The target is a TfoX-like protein from Solirubrobacter.

Target sequence: MAYDERVAERVRELIAVRPDVVEKRMFGGLGWMLRGNMAVGAMSTGGLLVRVEPEEVEALIREPHVGTFGREGSKPMKGFVVVEPDGLSEAEFADWVDRGCDRALSLPAK

Starting nanobody, numbered sequentially rather than by an antibody scheme: QVQLVESGGGLVRTGGSLRLSCAASGSISEIYEAKWYRQAPGLQREWIATIDIEGDTKYASSVEGRFTGSRENEETVYLYLNNLEPEDTAVYYCEVSFLLSADDYWGQGTQVTVSS

Modelled complex:
Amino acid sequence: MAYDERVAERVRELIAVRPDVVEKRMFGGLGWMLRGNMAVGAMSTGGLLVRVEPEEVEALIREPHVGTFGREGSKPMKGFVVVEPDGLSEAEFADWVDRGCDRALSLPAK
Amino acid sequence: QVQLVESGGGLVRTGGSLRLSCAASGSISEIYEAKWYRQAPGLQREWIATIDIEGDTKYASSVEGRFTGSRENEETVYLYLNNLEPEDTAVYYCEVSFLLSADDYWGQGTQVTVSS
Repeated sequence: MAYDERVAERVRELIAVRPDVVEKRMFGGLGWMLRGNMAVGAMSTGGLLVRVEPEEVEALIREPHVGTFGREGSKPMKGFVVVEPDGLSEAEFADWVDRGCDRALSLPAK
Repeated sequence: QVQLVESGGGLVRTGGSLRLSCAASGSISEIYEAKWYRQAPGLQREWIATIDIEGDTKYASSVEGRFTGSRENEETVYLYLNNLEPEDTAVYYCEVSFLLSADDYWGQGTQVTVSS
């Protein structure tokens, strides 16, 4: 299975109101693109990948259920965090999806 | 199924240049990170370059200033090999990870041979 279907369905419900979101099957998961930039992704490991300001990563990963994106022992990927959805209320999950979408919209179209 | 292919190797004289490519196929994922390695006969595989998703690069001291990594697009990265020397003779490999994936993938390698 290329992504966690429960996470994907939760994301779909939240993004249904946004025009121009493109759902893209990707190796390792399912991504939601805004103007060619990934906003969020449902990872095959069950996490939610969220695009954020690069400067925010250090602060965000101090929160419970939030970690860096990247392999153990490698430099953390700039501009992304991984959020574990099982620890979130519905409202918290929605806020993370909105954060990722807002960040992707702030970037130049690809 | 994802398929990763290195290409661009060959025979070149000392001082020559080559462009290696590492291309993913069968996937719509963006390459999140690519690392280049090489293995000379009888030696251990050594890391030589990393290109991250933002295009930032890092090099081993043995190749810095001579080799340049770049990202061509979502599925392809290059390694430019300049001022090649006989000790650069090796099989060159790329190792990639994709956005959203937990696993790394390796190509089969491309041979670079530098003659004196």

All structures and binding outcomes here are computed predictions, not measurements.

## Variant 1: Ile28Val

Against the starting design, Ile28Val is predicted to make a better binder. The start has no reliable pose, whereas this variant docks with Val28, in CDR1, grazing target Arg25, Met26 and Phe27. Such light contact does not explain the gain. The variant becomes the incumbent.

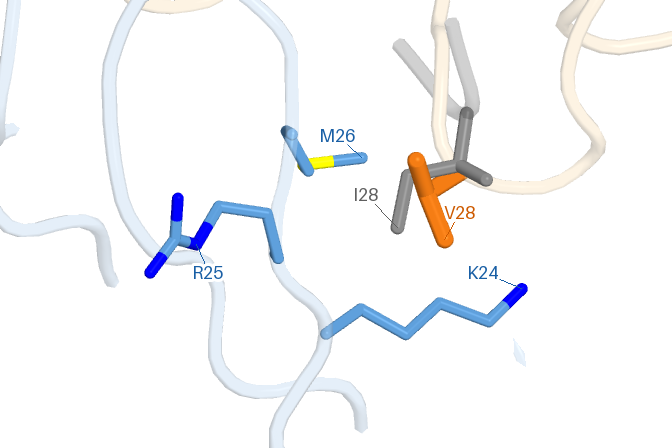
Ile28Val, with the old side chain gray, the new one orange, and target Lys24, Arg25 and Met26 blue. These views use one predicted model apiece and draw its polar contacts as dashes; the discussion ignores those that don't recur across predictions.

## Variant 2: Asp104Phe

The predicted outcome for Asp104Phe, compared with the incumbent, is a wash. This CDR3 position loses its salt bridge to target Arg71 but still lies against it, while binder Val28 gains a backbone hydrogen bond to target Phe27. Aromatic packing may compensate for the lost charge pair. Asp104 stays.

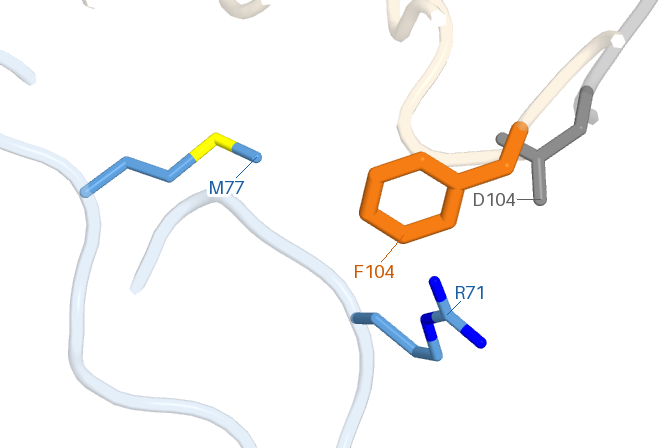
Asp104Phe beside target Arg71 and Met77.

## Variant 3: Tyr32Leu

Tyr32Leu is predicted to weaken binding. Tyr32, in CDR1, rests against target Phe69 and Met77, and with leucine the binder has no dependable placement. The shorter side chain may fail to span these hydrophobic residues. The incumbent stands.

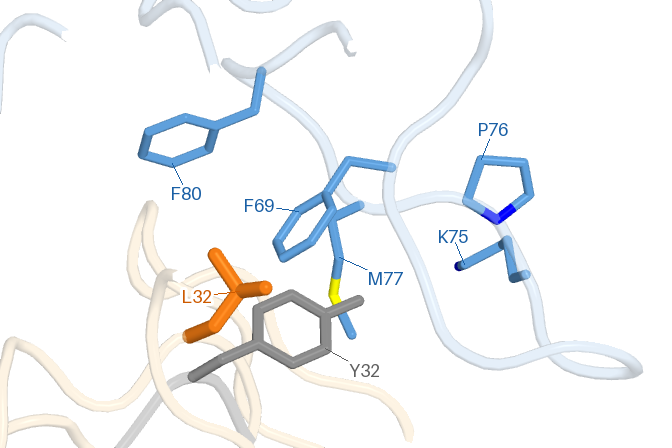
Tyr32Leu near target Phe69, Met77 and Phe80.

## Variant 4: Tyr32Arg

Tyr32Arg renders the modelled binder about as potent as the incumbent. Arginine keeps the contacts with target Phe69 and Met77, suggesting that a long, flat-ended side chain can substitute for tyrosine. Binder Leu100 and Asp104 lose their packing with target Gly41 and Arg71, respectively. The swap is not kept.

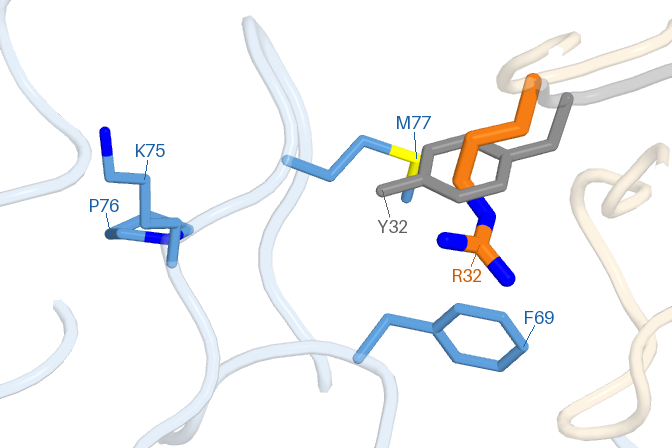
Tyr32Arg beside target Phe69 and Met77.

## Variant 5: Leu100Ser

With Leu100Ser, predicted affinity falls sharply. Leu100, in CDR3, nestles among target Met26, Gly28, Gly29, Leu30, Met38, Gly41 and Leu49. The variant has no credible pose, probably because small, polar serine cannot fill this hydrophobic pocket. Leu100 stays.

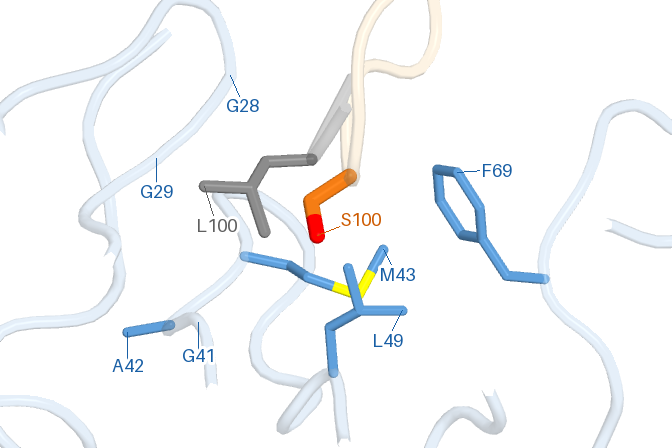
Leu100Ser overlaid on the incumbent's pose, near target Gly28, Gly29, Gly41 and Leu49.

## Variant 6: Tyr32Trp, Ile53Met, Leu99Pro

Against the incumbent, Tyr32Trp, Ile53Met and Leu99Pro together are predicted to make a poorer binder. Beforehand, Tyr32 meets target Phe69 and Met77, Ile53 (CDR2) meets target Phe80, and Leu99 (CDR3) meets target Met38 and Phe80. Afterwards, docking is uncertain. Proline may distort CDR3, but no swap is isolated, and none is kept.

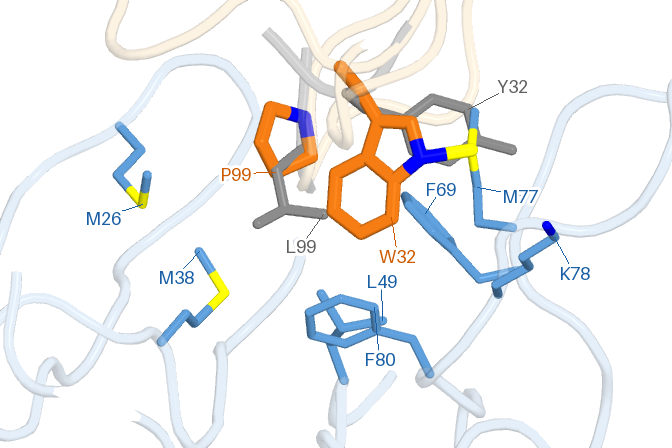
Tyr32Trp and Leu99Pro near target Met38, Phe69, Met77 and Phe80.

## Variant 7: Asp56Ser

The computed outcome for Asp56Ser is roughly a tie with the incumbent. Asp56, in CDR2, forms a salt bridge with target Lys78, whereas serine makes no lasting contact. Binder Asp52 also loses its bridge to that lysine, while Val28 gains a backbone hydrogen bond to target Phe27. These charge pairs appear dispensable. The incumbent stands.

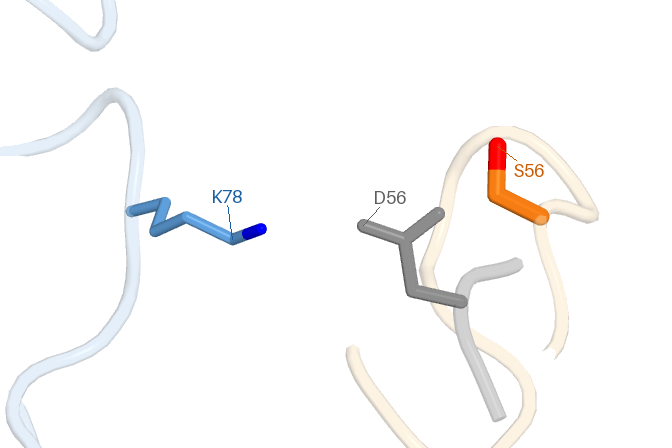
Asp56Ser beside target Lys78.

## Variant 8: Tyr105Ile

Tyr105Ile is predicted to leave binding essentially unchanged. Either side chain at this CDR3 position leans on target Phe27, so hydrophobic contact may suffice without a ring. Tyr105 stays.

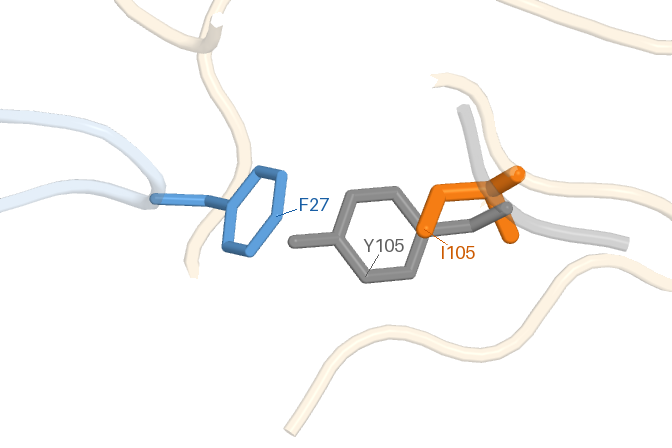
Tyr105Ile beside target Phe27.

## Variant 9: Phe98Ile, Leu99Phe, Leu100Tyr

Phe98Ile, Leu99Phe and Leu100Tyr render the modelled binder less potent. In the incumbent's CDR3, Phe98 touches target Phe27, Leu99 touches target Met38 and Phe80, and Leu100 fills the pocket. The variant lacks a trustworthy pose. Rings may crowd the space that suits the leucines, though the swaps cannot be judged separately. All are dropped.

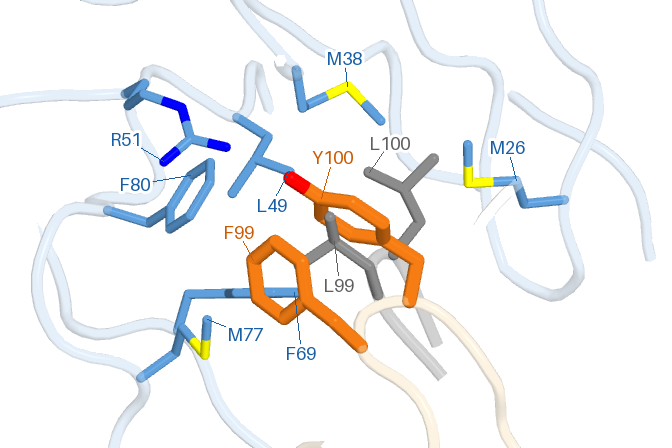
Leu100Tyr and Leu99Phe near target Met26, Met38, Leu49 and Phe80.

## Variant 10: Ser97Gln

With Ser97Gln, predicted affinity rises sharply. Ser97, in CDR3, makes no consistent contact, but the longer glutamine reaches target Phe69. Binder Val28 also gains a backbone hydrogen bond to target Phe27, and binder Glu33 a salt bridge to target Lys75, while Asp104 loses its packing against target Arg71. The added reach plausibly fills a gap. This variant becomes the incumbent.

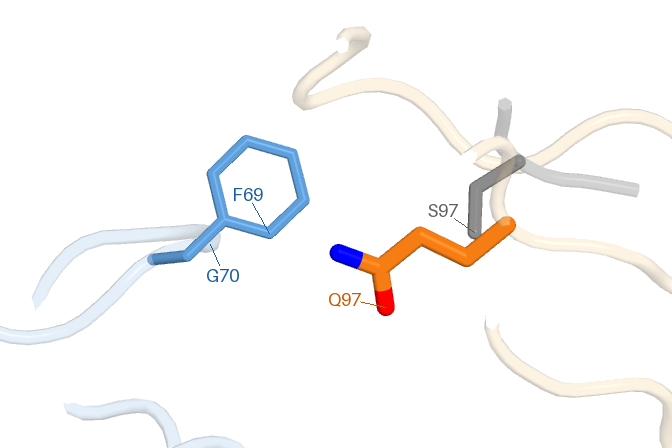
Ser97Gln beside target Phe69 and Gly70.

## Variant 11: Val28Pro

Against the incumbent, Val28Pro is predicted to yield a better binder. Proline gives up valine's contact with target Met26 but retains the backbone hydrogen bond to target Phe27. With no new contact to explain the gain, one possibility is that the ring stiffens CDR1 in its bound shape. The swap is carried forward.

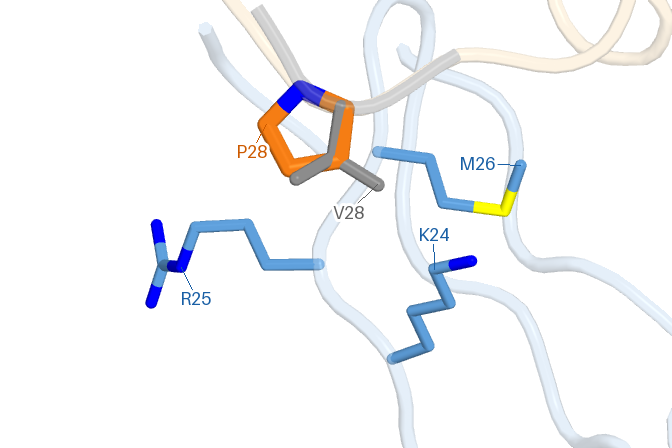
Val28Pro near target Lys24, Arg25 and Met26.

## Variant 12: Glu54Tyr, Asp56Asn, Asp104Phe

The predicted outcome for Glu54Tyr, Asp56Asn and Asp104Phe, relative to the incumbent, is a gain. CDR2 positions 52, 54 and 56 lose their salt bridges to target Lys78, and Asn56 has no stable partner. Tyr54, however, still lies along that lysine and hydrogen-bonds to target Arg51. Phe104 presses against target Arg71, which Asp104 only brushes.

Binder Tyr32 also shifts from target Met77 toward Lys78 and Phe80, moving its hydrogen bond from the Lys78 backbone to that of Phe69. Aromatic rings may suit the target's basic side chains, but no single swap can take the credit. All three are kept.

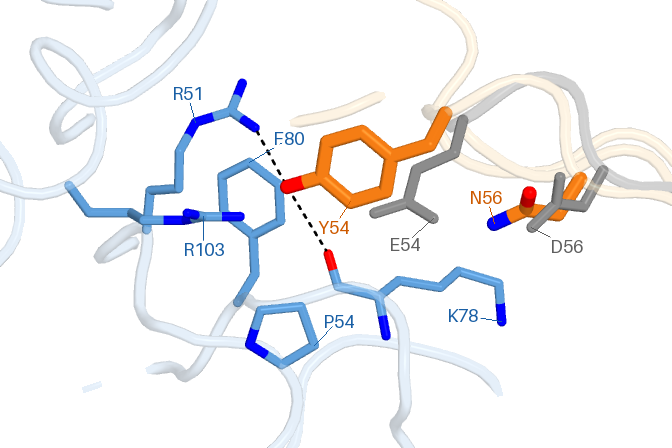
Glu54Tyr and Asp56Asn near target Arg51, Lys78 and Phe80.

## Variant 13: Tyr54Asp

Tyr54Asp is predicted to weaken binding. The hydrogen bond to target Arg51 and the packing against target Lys78 give way to a glancing contact with Arg51, and binder Tyr32 slips from target Phe69 toward Met77. Despite its complementary charge, aspartate is probably too short. Tyr54 stays.

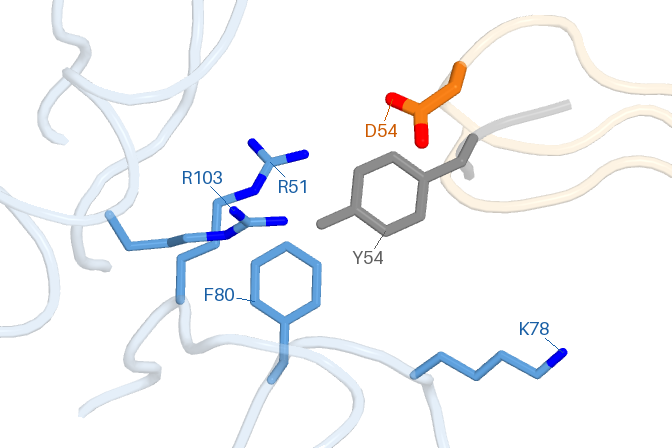
Tyr54Asp near target Arg51 and Lys78.

## Variant 14: Leu99Gly, Leu100Tyr, Ser101Asn

Leu99Gly, Leu100Tyr and Ser101Asn render the modelled binder far less potent. In the incumbent, Leu99 contacts target Met38, Leu49 and Phe80, Leu100 occupies the pocket, and neighbouring Ser101 skims target Phe27 and Phe69. No convincing complex remains. Losing both leucines plausibly dismantles the hydrophobic anchor, though individual effects are unresolved. The incumbent stands.

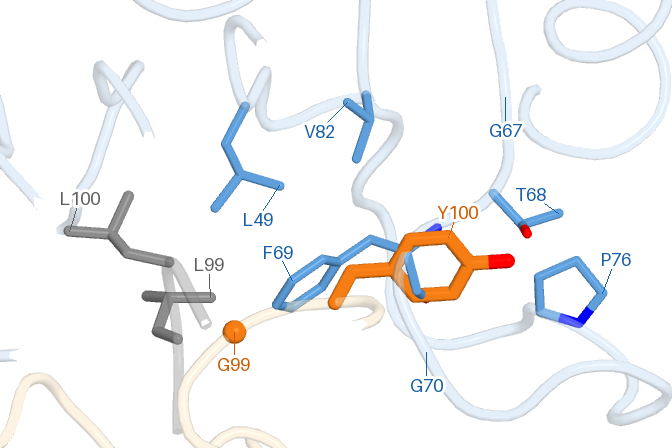
Leu100Tyr and Leu99Gly overlaid on the incumbent's pose, near target Leu49, Phe69 and Val82.

## Variant 15: Leu100Lys

With Leu100Lys, expected affinity falls steeply. Leucine sits among target Met26, Met38, Leu49 and nearby glycines, whereas the lysine variant cannot be placed reliably. Burying a charge in this nonpolar pocket is probably costly. The swap is dropped.

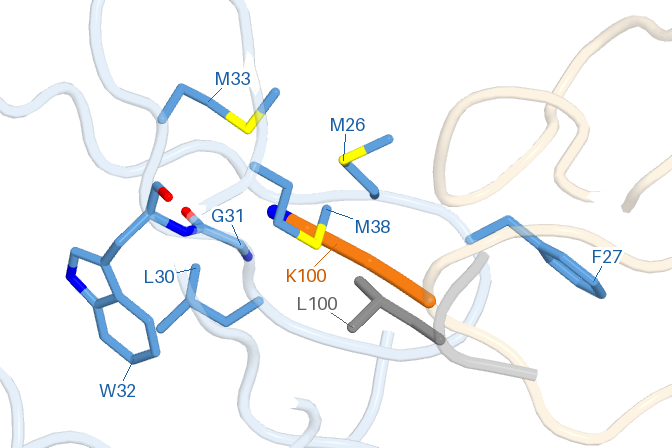
Leu100Lys overlaid on the incumbent's pose, near target Met26, Leu30 and Met38.

## Variant 16: Tyr54Thr, Leu100Glu, Tyr105Ile

Against the incumbent, Tyr54Thr, Leu100Glu and Tyr105Ile are predicted to make a far poorer binder. The original residues engage target Arg51 and Lys78, the pocket, and target Phe27, respectively, while the variant has no well-defined pose. Given the earlier tolerance of Tyr105Ile, a buried charge or the lost Tyr54 ring is a likelier cause. None is kept.

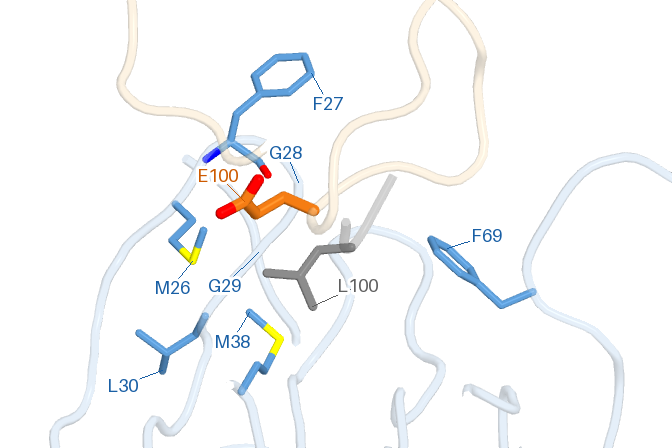
Leu100Glu overlaid on the incumbent's pose, near target Met26, Gly28, Gly29 and Met38.

## Variant 17: Ser29Met, Tyr54Met, Leu100Ile

The computed outcome for Ser29Met, Tyr54Met and Leu100Ile is a large loss against the incumbent. Ser29, in CDR1, only grazes target Met26 and Phe27, while Tyr54 engages target Arg51 and Lys78 and Leu100 fills the pocket. After the swaps, docking is unreliable. Even isoleucine may fit the pocket badly, but the accompanying swaps could be responsible. The incumbent stands.

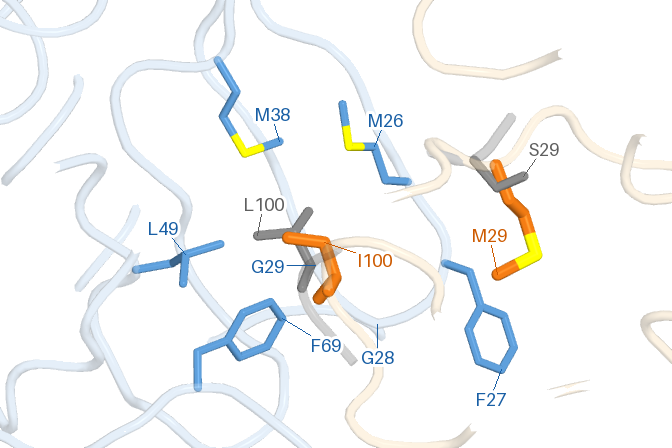
Leu100Ile and Ser29Met near target Met26, Phe27, Met38 and Leu49.

## Variant 18: Phe104Gln

Phe104Gln is predicted to weaken binding greatly. Phenylalanine rests against target Arg71, which glutamine scarcely reaches. Binder Tyr32 and Glu33 also lose packing with target Lys78, and Tyr32 loses its hydrogen bond to target Phe69. Glutamine may fail because it offers the arginine neither an aromatic face nor a negative charge. Phe104 stays.

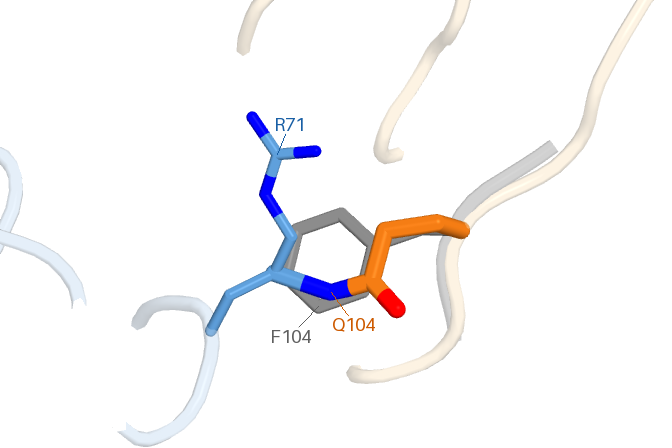
Phe104Gln beside target Arg71.

## Variant 19: Phe104Tyr

With Phe104Tyr, predicted affinity falls. The ring still meets target Arg71, so the local contact does not explain the loss. Binder Tyr32 leaves target Phe69 for Met77 and the Lys78 backbone, suggesting that the added hydroxyl alters how the binder sits. The swap is dropped.

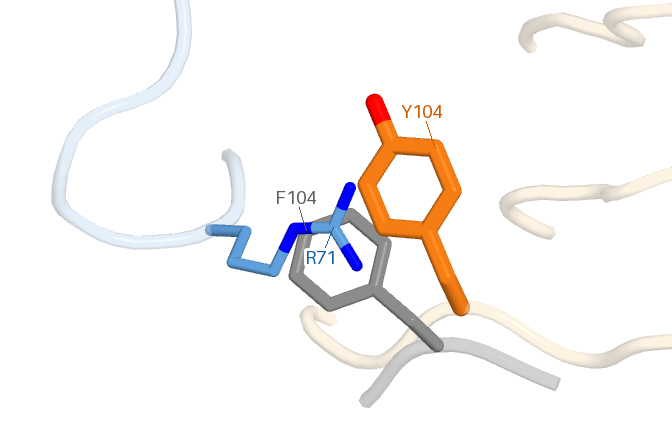
Phe104Tyr beside target Arg71.

## The final design

The best design overall is variant 12, which differs from the start by Ile28Pro, Glu54Tyr, Asp56Asn, Ser97Gln and Asp104Phe. It is predicted to bind far better than the start, through a confidently modelled interface.

Final sequence: QVQLVESGGGLVRTGGSLRLSCAASGSPSEIYEAKWYRQAPGLQREWIATIDIYGNTKYASSVEGRFTGSRENEETVYLYLNNLEPEDTAVYYCEVQFLLSADFYWGQGTQVTVSS

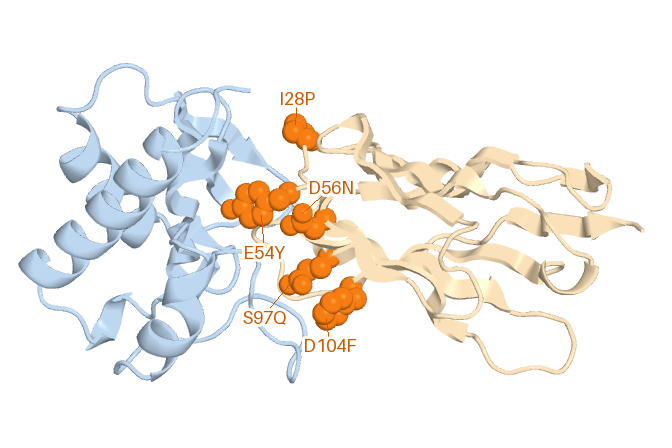
The final complex, with the target pale blue, the binder pale orange, and side chains that differ from the start as orange spheres.

## What this target wants

The predictions favor a hydrophobic CDR3 anchor, with Leu100 in the pocket lined by target Met26, Met38 and Leu49, and Leu99 reaching target Phe80. Around it, they favor Gln97 against target Phe69, Phe104 against target Arg71, and Tyr54 spanning target Arg51 and Lys78. In CDR1, they favor proline at 28, bonded through its backbone to target Phe27, and a long, flat-ended side chain such as tyrosine at 32. Binder positions 56 and 105 appear more tolerant.

The predictions argue against serine or a charge at binder position 100, and every tested design lacking Leu100 fares worse. They also disfavor leucine at 32, aspartate at 54, and glutamine or tyrosine at 104. Near the target's basic residues, reach and packing appear to matter at least as much as opposite charge.